The starting design is a 73-residue minibinder whose second and third helices, with the loop leading into them, lie against a cytoplasmic protein from the candidate phyla of Bacteria.

Target: MTKVLFYVYEEADMCLQHVFLYLKELNRQKIEARMILEGKAAGLLATLAGRPRSLEKHLFEARDKGWILGVCKACAVVMKAVEATQKEFIPLLDEMDGHAPLARFVAEGWTIIKF

Starting binder: MEELLKEAKELLERIERLFEEGGSRFDGQDIALEFILEQMEEAMSEGDEEEFERALRFFYRMARNALEEFERQ

A model of the two together, with the target as the first chain:
């Protein structure tokens, strides 16, 4: 059963918009798709006020659907986004030395797509 | 707060059983619901009723979303 996991490092609005569009298309087509925010994108929740409202709406729709597995905790610390992320009930992942894991998802058979 | 937390945990266990018995995947929703329960537990230990109520309301919204997805399968 095909399932896709996006590791999103890029924070540019256009990149994020495409990730949310892919999430919606894949899940609509019954292909499970999820995302993890890391690197610069781990700051997303702390920078929402300066981003398009459409992006904010996509983010919260994805959160409500359970499509956001989480944000890399170590990266969120660097980007000063820990509290903002917790406030929106988005998990902070630290399984791999304080970072979001990769090996577990590969072992579970996720197709990894990095942005 | 303690009784409401217990009820929320029982609901998650029931949802998990439904997905398992139906042969459906529960990837992502389980992580989110478990995280929210942790936030509720932390708020309760701190005596933060406002945060507890906010997390509880979000928990039930997410649980409803999971059940609606299950029913559409």

The binder's Ile31, Phe35, Ile36, Ala55 and Phe58 gather around the target's Phe89–Pro91 loop, while its Arg61 and Asn65 reach target Asp64. All structures and binding effects here are model predictions, and experiments might show otherwise. Each step edits the baseline, the best binder so far.

## Step 1: Positions 36 and 61

What does Ile36→Gln + Arg61→Ile do? Ile36 rests on target Phe89, and Arg61 forms a salt bridge with target Asp64.

Prediction: The modelled interaction weakens, and the binder cannot be placed reliably. Losing the salt bridge may contribute, but neither edit is tested alone.

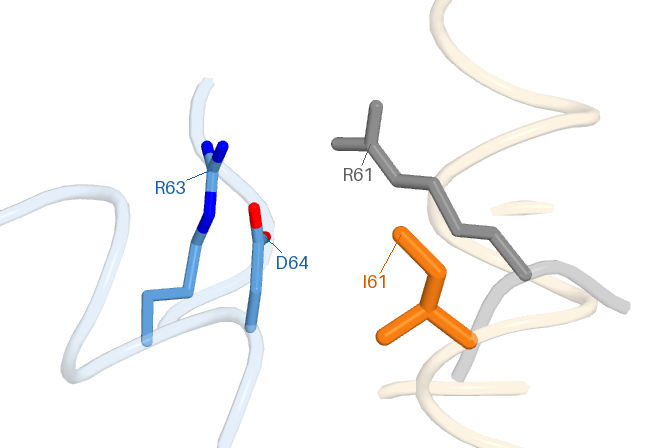
Arg61→Ile by target Arg63 and Asp64, with the old side chain gray, the new one orange and target residues blue. The close-ups each come from a single predicted structure, whose polar contacts are dashed; the text counts only contacts that most of the models share.

## Step 2: Position 69

Does Glu69→Asp matter, given that Glu69 only grazes target Lys65?

Prediction: Modelled strength holds about level. The shorter acid forms a salt bridge with Lys65, perhaps too exposed to water to add much.

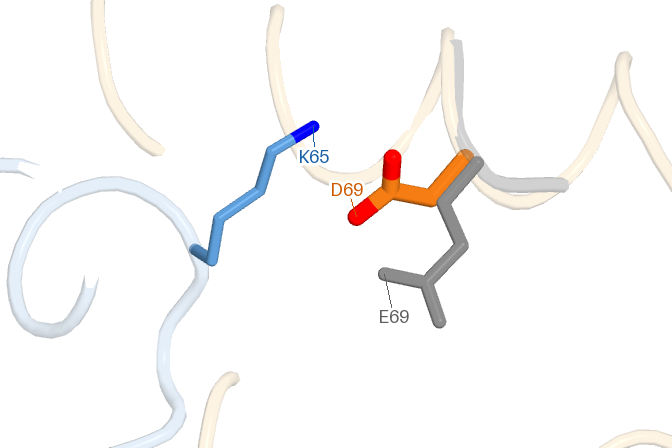
Glu69→Asp beside target Lys65.

## Step 3: Positions 35, 58 and 69

What follows from Phe35→Trp + Phe58→His + Glu69→Ala? Phe35 covers target Phe89, Ile90 and Pro91, Phe58 meets target Arg63 and Phe89, and Glu69 brushes target Lys65.

Prediction: The modelled interaction hardly changes. Trp35 covers the same patch, His58 keeps only Phe89, and Ala69 sits free. Other rings seem tolerable, though effects could cancel.

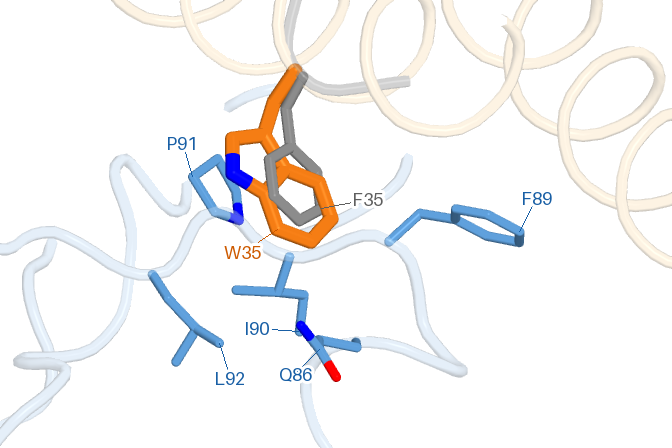
Phe35→Trp by target Phe89, Ile90 and Pro91.

## Step 4: Positions 51, 58 and 69

How does Glu51→Gln + Phe58→Ala + Glu69→Leu fare? The glutamates skim target Phe89 and Lys65, respectively, and Phe58 lies against target Arg63 and Phe89.

Prediction: The result is a weaker modelled interaction with no dependable placement. Removing the ring at 58 is a plausible, unproven cause.

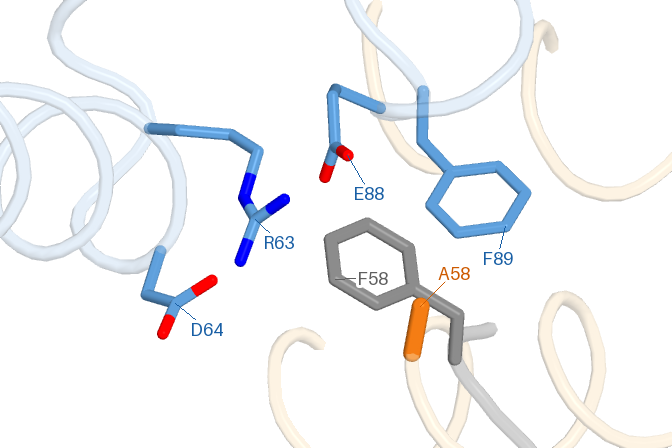
Phe58→Ala near target Arg63 and Phe89.

## Step 5: Positions 65 and 69

What about Asn65→Val + Glu69→Pro? Asn65 hydrogen-bonds to target Asp64's backbone, and Glu69 lightly contacts target Lys65.

Prediction: Modelled binding stays much the same. Val65 only skims Asp64 and Lys65, and Pro69 has no lasting partner, so the hydrogen bond appears dispensable here.

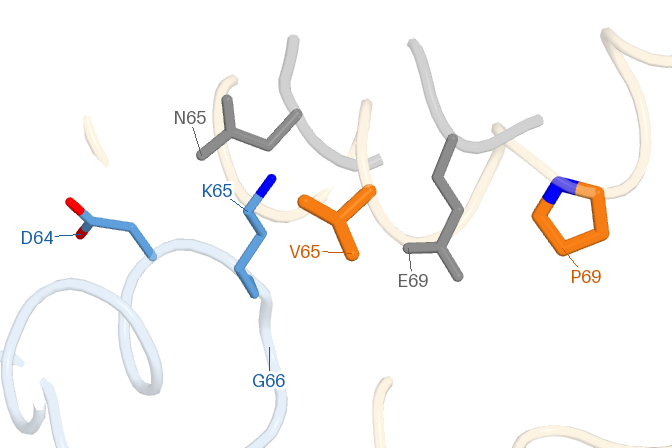
Asn65→Val + Glu69→Pro by target Asp64, Lys65 and Gly66.

## Step 6: Positions 35, 55, 58 and 61

What comes of Phe35→His + Ala55→Leu + Phe58→Tyr + Arg61→Tyr? The first three all touch target Phe89, and Arg61 pairs with target Asp64.

Prediction: The modelled interaction gets weaker, leaving the binder's position uncertain. A more polar ring at 35 or crowding around Phe89 could be responsible.

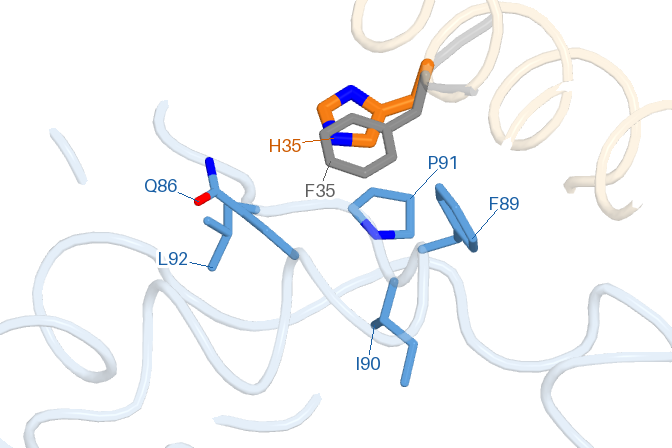
Phe35→His, laid onto the earlier design's pose, by target Phe89, Ile90 and Pro91.

## Step 7: Positions 27, 36 and 54

How does the binder respond to Asp27→Phe + Ile36→Trp + Arg54→Lys? Asp27 contacts target Arg34 and Trp110, Ile36 meets target Phe89, and Arg54 hydrogen-bonds to target Lys87's backbone.

Prediction: No trustworthy arrangement emerges, and modelled binding weakens. The new aromatic side chains may be too bulky.

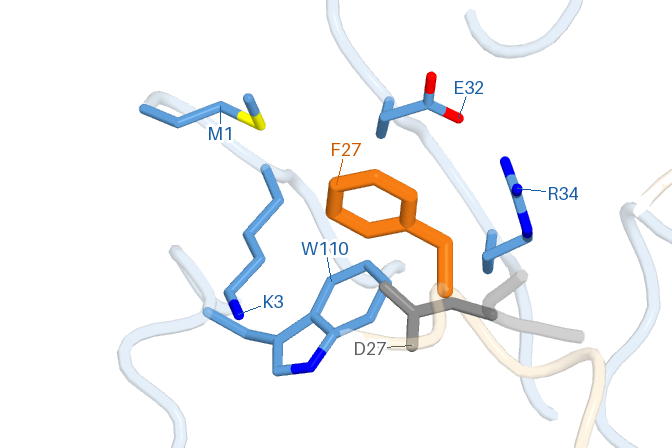
Asp27→Phe near target Glu32, Arg34 and Trp110.

## Step 8: Positions 32, 35 and 39

What happens with Ala32→Ile + Phe35→Tyr + Gln39→Arg? Ala32 grazes target Pro91, Phe35 spans target Phe89–Pro91, and Gln39 brushes Phe89.

Prediction: The modelled interaction becomes far stronger, and this is the new baseline. Ile32 settles against target Gly66, and Tyr35 keeps the ring's contacts. Arg39 lies along Phe89 and hydrogen-bonds to target Gln86's backbone. The longer side chains probably fill unused space, though the credit is shared.

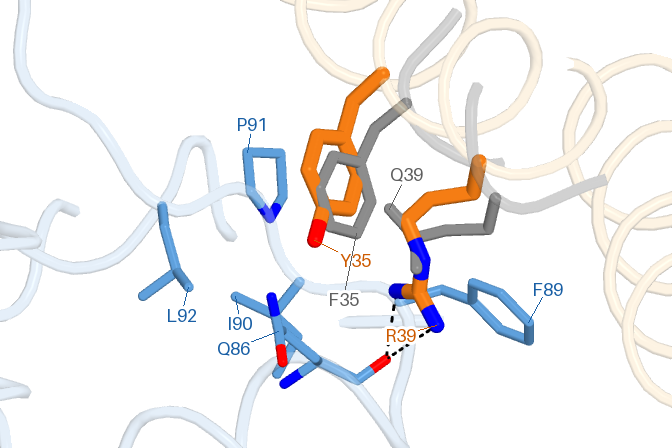
Phe35→Tyr + Gln39→Arg by target Gln86, Phe89 and Pro91.

## Step 9: Positions 20, 36, 51 and 54

Where does Glu20→Ala + Ile36→Gln + Glu51→Thr + Arg54→Lys lead? Glu20 and, by now, Ile36 lack steady partners. Glu51 skims target Phe89, while Arg54 touches Phe89 and bonds to target Lys87's backbone.

Prediction: Modelled binding strengthens, and all four edits carry forward. Gln36 hydrogen-bonds to Phe89's backbone, Thr51 and Lys54 lean on Phe89, and Ala20 stays free. This closer fit may outweigh the lost Lys87 bond. Gln36 also appeared in step 1, so context evidently matters.

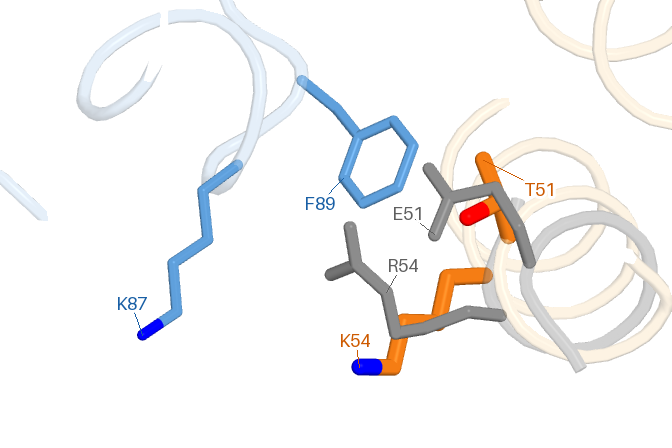
Arg54→Lys + Glu51→Thr by target Lys87 and Phe89.

## Step 10: Position 36

What is the effect of Gln36→Trp, where glutamine bonds to target Phe89's backbone?

Prediction: The modelled interaction gets far weaker, with no reliable placement. Tryptophan's large, rigid ring probably neither fits nor reproduces that bond.

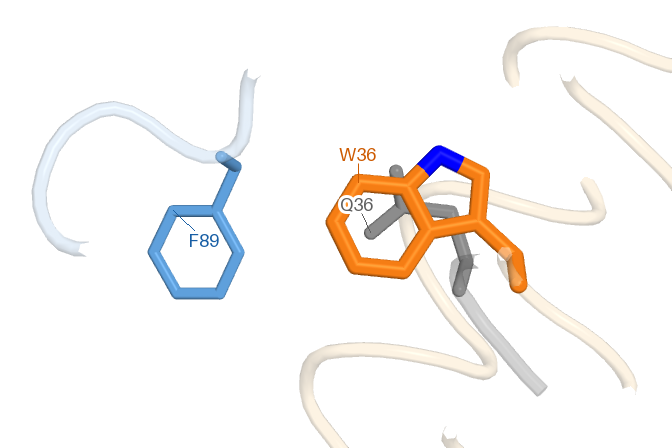
Gln36→Trp beside target Phe89.

## Step 11: Positions 27 and 62

What does Asp27→Gly + Met62→Ala bring? Asp27 pairs with target Lys3 but also sits against the negatively charged target Glu108. Met62 touches target Asp64 and Gly66.

Prediction: A stronger modelled interaction makes this the baseline. Gly27 forms a backbone hydrogen bond with target Arg34, Ala62 loses contact, and binder Gln29 gains a bond to Gly66's backbone. Trimming may relieve repulsion and let the binder settle.

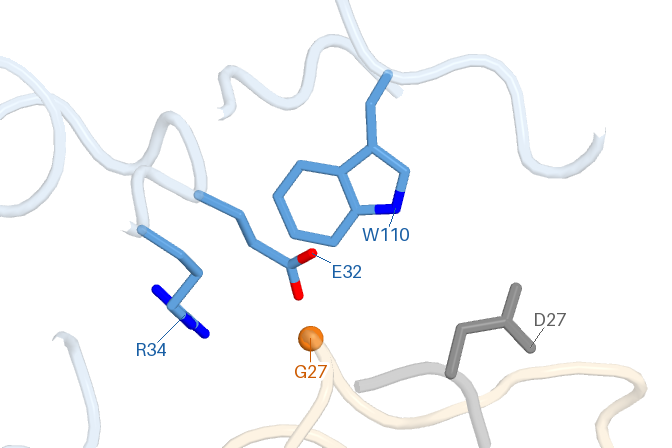
Asp27→Gly, with the old binder laid onto the new pose, near target Glu32, Arg34 and Trp110.

## Step 12: Positions 36 and 51

How does Gln36→Ile + Thr51→Val turn out? Gln36 bonds to target Phe89's backbone, and Thr51 rests against that residue.

Prediction: Binding weakens in the model. Both replacements merely graze Phe89, and isoleucine's side chain cannot hydrogen-bond, which likely explains part of the loss.

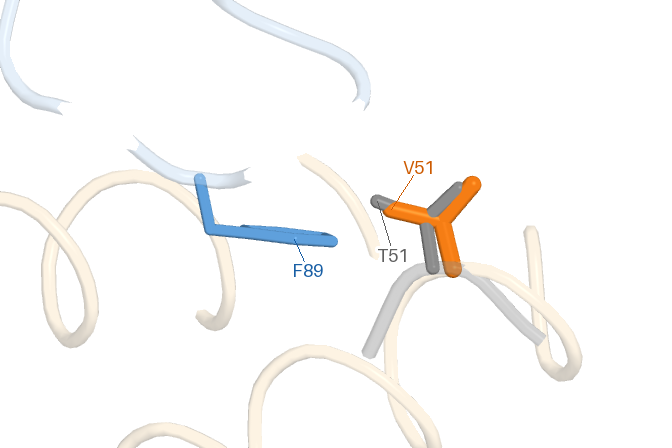
Thr51→Val beside target Phe89.

## Step 13: Position 19

What does Phe19→Tyr do at a first-helix site without lasting target contact?

Prediction: The modelled interaction gets stronger, and the edit is kept. Tyr19 also stays clear of the target. Elsewhere, binder Arg25 gains a backbone hydrogen bond with target Lys3, and binder Arg72 a salt bridge with target Glu32. The effect looks indirect, and the contacts do not reveal its cause.

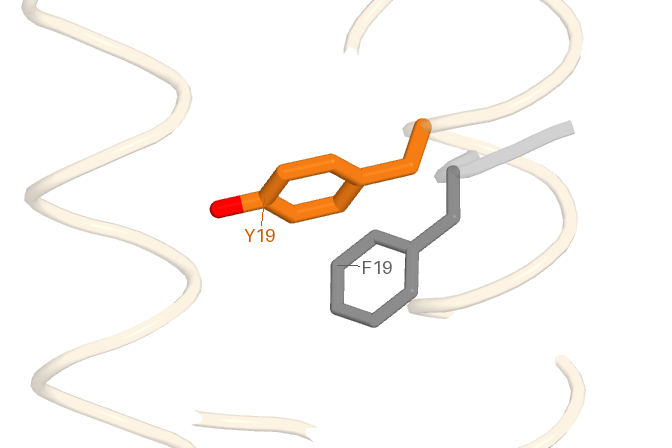
Phe19→Tyr, with no target residue close enough to draw.

## Step 14: Positions 29 and 36

What results from Gln29→Tyr + Gln36→Tyr? The glutamines bond to the backbones of target Gly66 and Phe89, respectively.

Prediction: Modelled binding is much weaker. Tyr29 bonds to target Lys65's backbone instead, and Tyr36 retains the Phe89 bond. Binder Arg25 loses its bond to target Lys3, suggesting that the rings shift the binder.

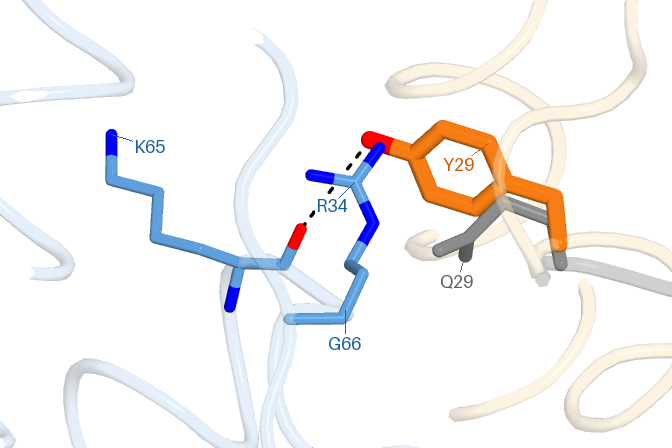
Gln29→Tyr near target Arg34, Lys65 and Gly66.

## Step 15: Position 65

How does Asn65→Tyr fare, with Asn65 now hydrogen-bonded to the backbones of target Asp64 and Lys65?

Prediction: The modelled interaction weakens sharply. Tyr65 touches Lys65 but loses the hydrogen bonding. Since valine was tolerated on an earlier baseline, bulk may matter as much as the lost bonds.

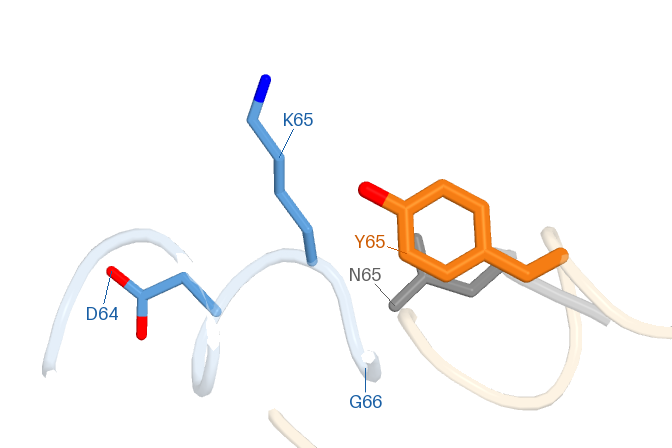
Asn65→Tyr by target Asp64, Lys65 and Gly66.

## Step 16: Positions 29, 35, 39 and 58

What follows Gln29→Met + Tyr35→Gln + Arg39→Phe + Phe58→Tyr? Gln29 and Arg39 bond to the backbones of target Gly66 and Gln86. Tyr35 covers target Phe89–Pro91, and Phe58 meets target Arg63 and Phe89.

Prediction: Modelled strength falls steeply. Met29 and Phe39 make contact without those bonds, and Gln35 reaches only Pro91. Tyr58 adds hydrogen bonds to target Arg63 and Asp64, apparently too little to compensate.

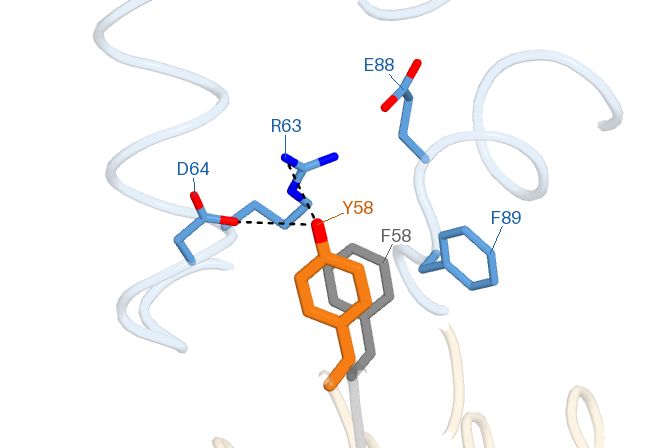
Phe58→Tyr near target Arg63, Asp64 and Phe89.

## Step 17: Positions 58 and 72

What about Phe58→Val + Arg72→Glu? Phe58 spans target Arg63 and Phe89, while Arg72 pairs with target Glu32, near target Arg34.

Prediction: The model gives a weaker interaction. Val58 keeps only Phe89, and Glu72 pairs with target Lys30 instead. Histidine at 58 also lost Arg63 with little overall change, so the missing ring or reversed charge seems likelier to matter.

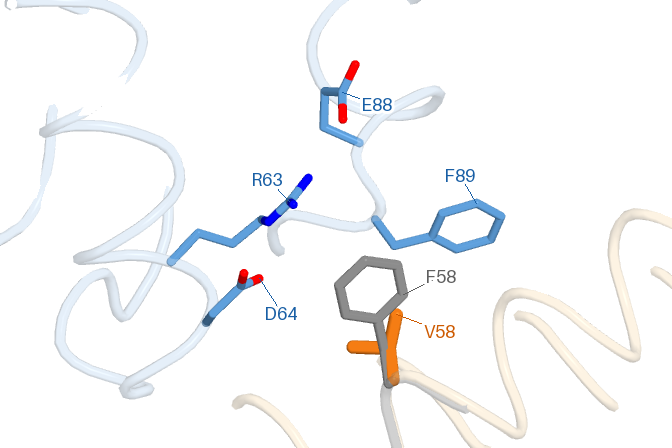
Phe58→Val near target Arg63 and Phe89.

## Step 18: Positions 26, 32 and 61

What does Phe26→Met + Ile32→Asn + Arg61→Ile do? Phe26 skims target Lys3, Arg104, Glu108 and Trp110. Ile32 rests on target Gly66, and Arg61 on target Asp64.

Prediction: The modelled interaction gets weaker. Met26 forms a backbone bond with Arg104, Asn32 shifts to target Pro91, and Ile61 still touches Asp64. Binder Arg25 and Gly27 lose their backbone bonds, so the loop may be displaced.

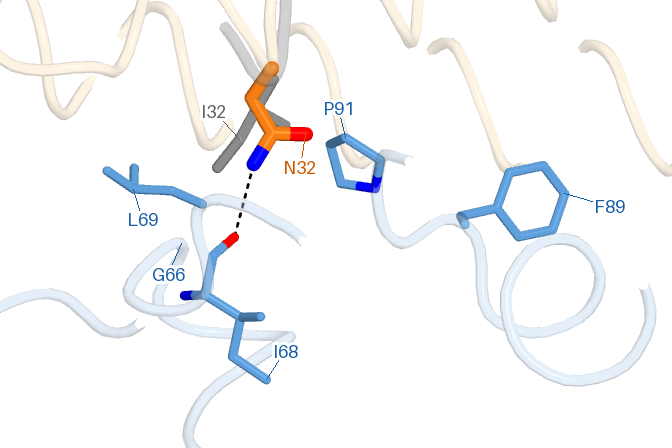
Ile32→Asn near target Gly66 and Pro91.

## What this target wants

The best design, from step 13, combines the edits of steps 8, 9, 11 and 13. Its predicted interface is confident, and its modelled interaction is far stronger than the starting design's.

Final binder: MEELLKEAKELLERIERLYAEGGSRFGGQDIILEYQLERMEEAMSEGDEETFEKALRFFYRAARNALEEFERQ

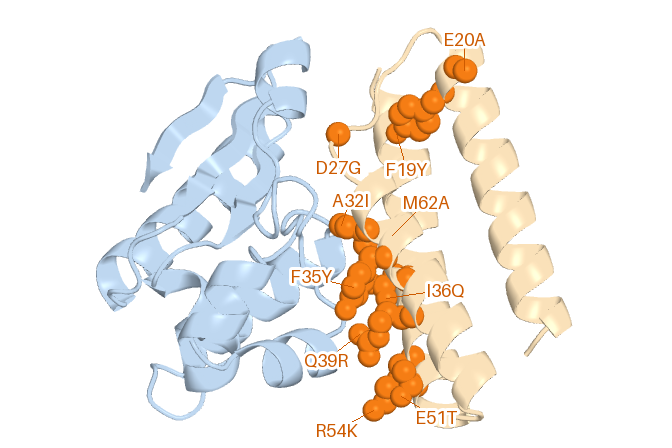
The final complex, with the target pale blue, the binder pale orange and side chains that differ from the start as orange spheres.

The predictions favor surrounding target Phe89 with large aromatic rings at binder positions 35 and 58, supported by Thr51, Lys54 and Ala55. They also favor polar side chains that reach the target's backbone: Gln29 to Gly66, Gln36 to Phe89, Arg39 to Gln86, and Asn65 to Asp64 and Lys65.

Toward the edges, the favored binder has nonpolar Ile32 against target Gly66, Arg61 against target Asp64 and Arg72 paired with target Glu32. It has small residues at 27 and 62 and tyrosine at 19, while position 69 seems permissive.

The clearest things to avoid are tryptophan at 36 and tyrosine at 65, each costly alone in the model. Removing the ring at 35 or 58, or adding one at 27 or 29, also looks unfavorable, though that evidence comes only from combined edits.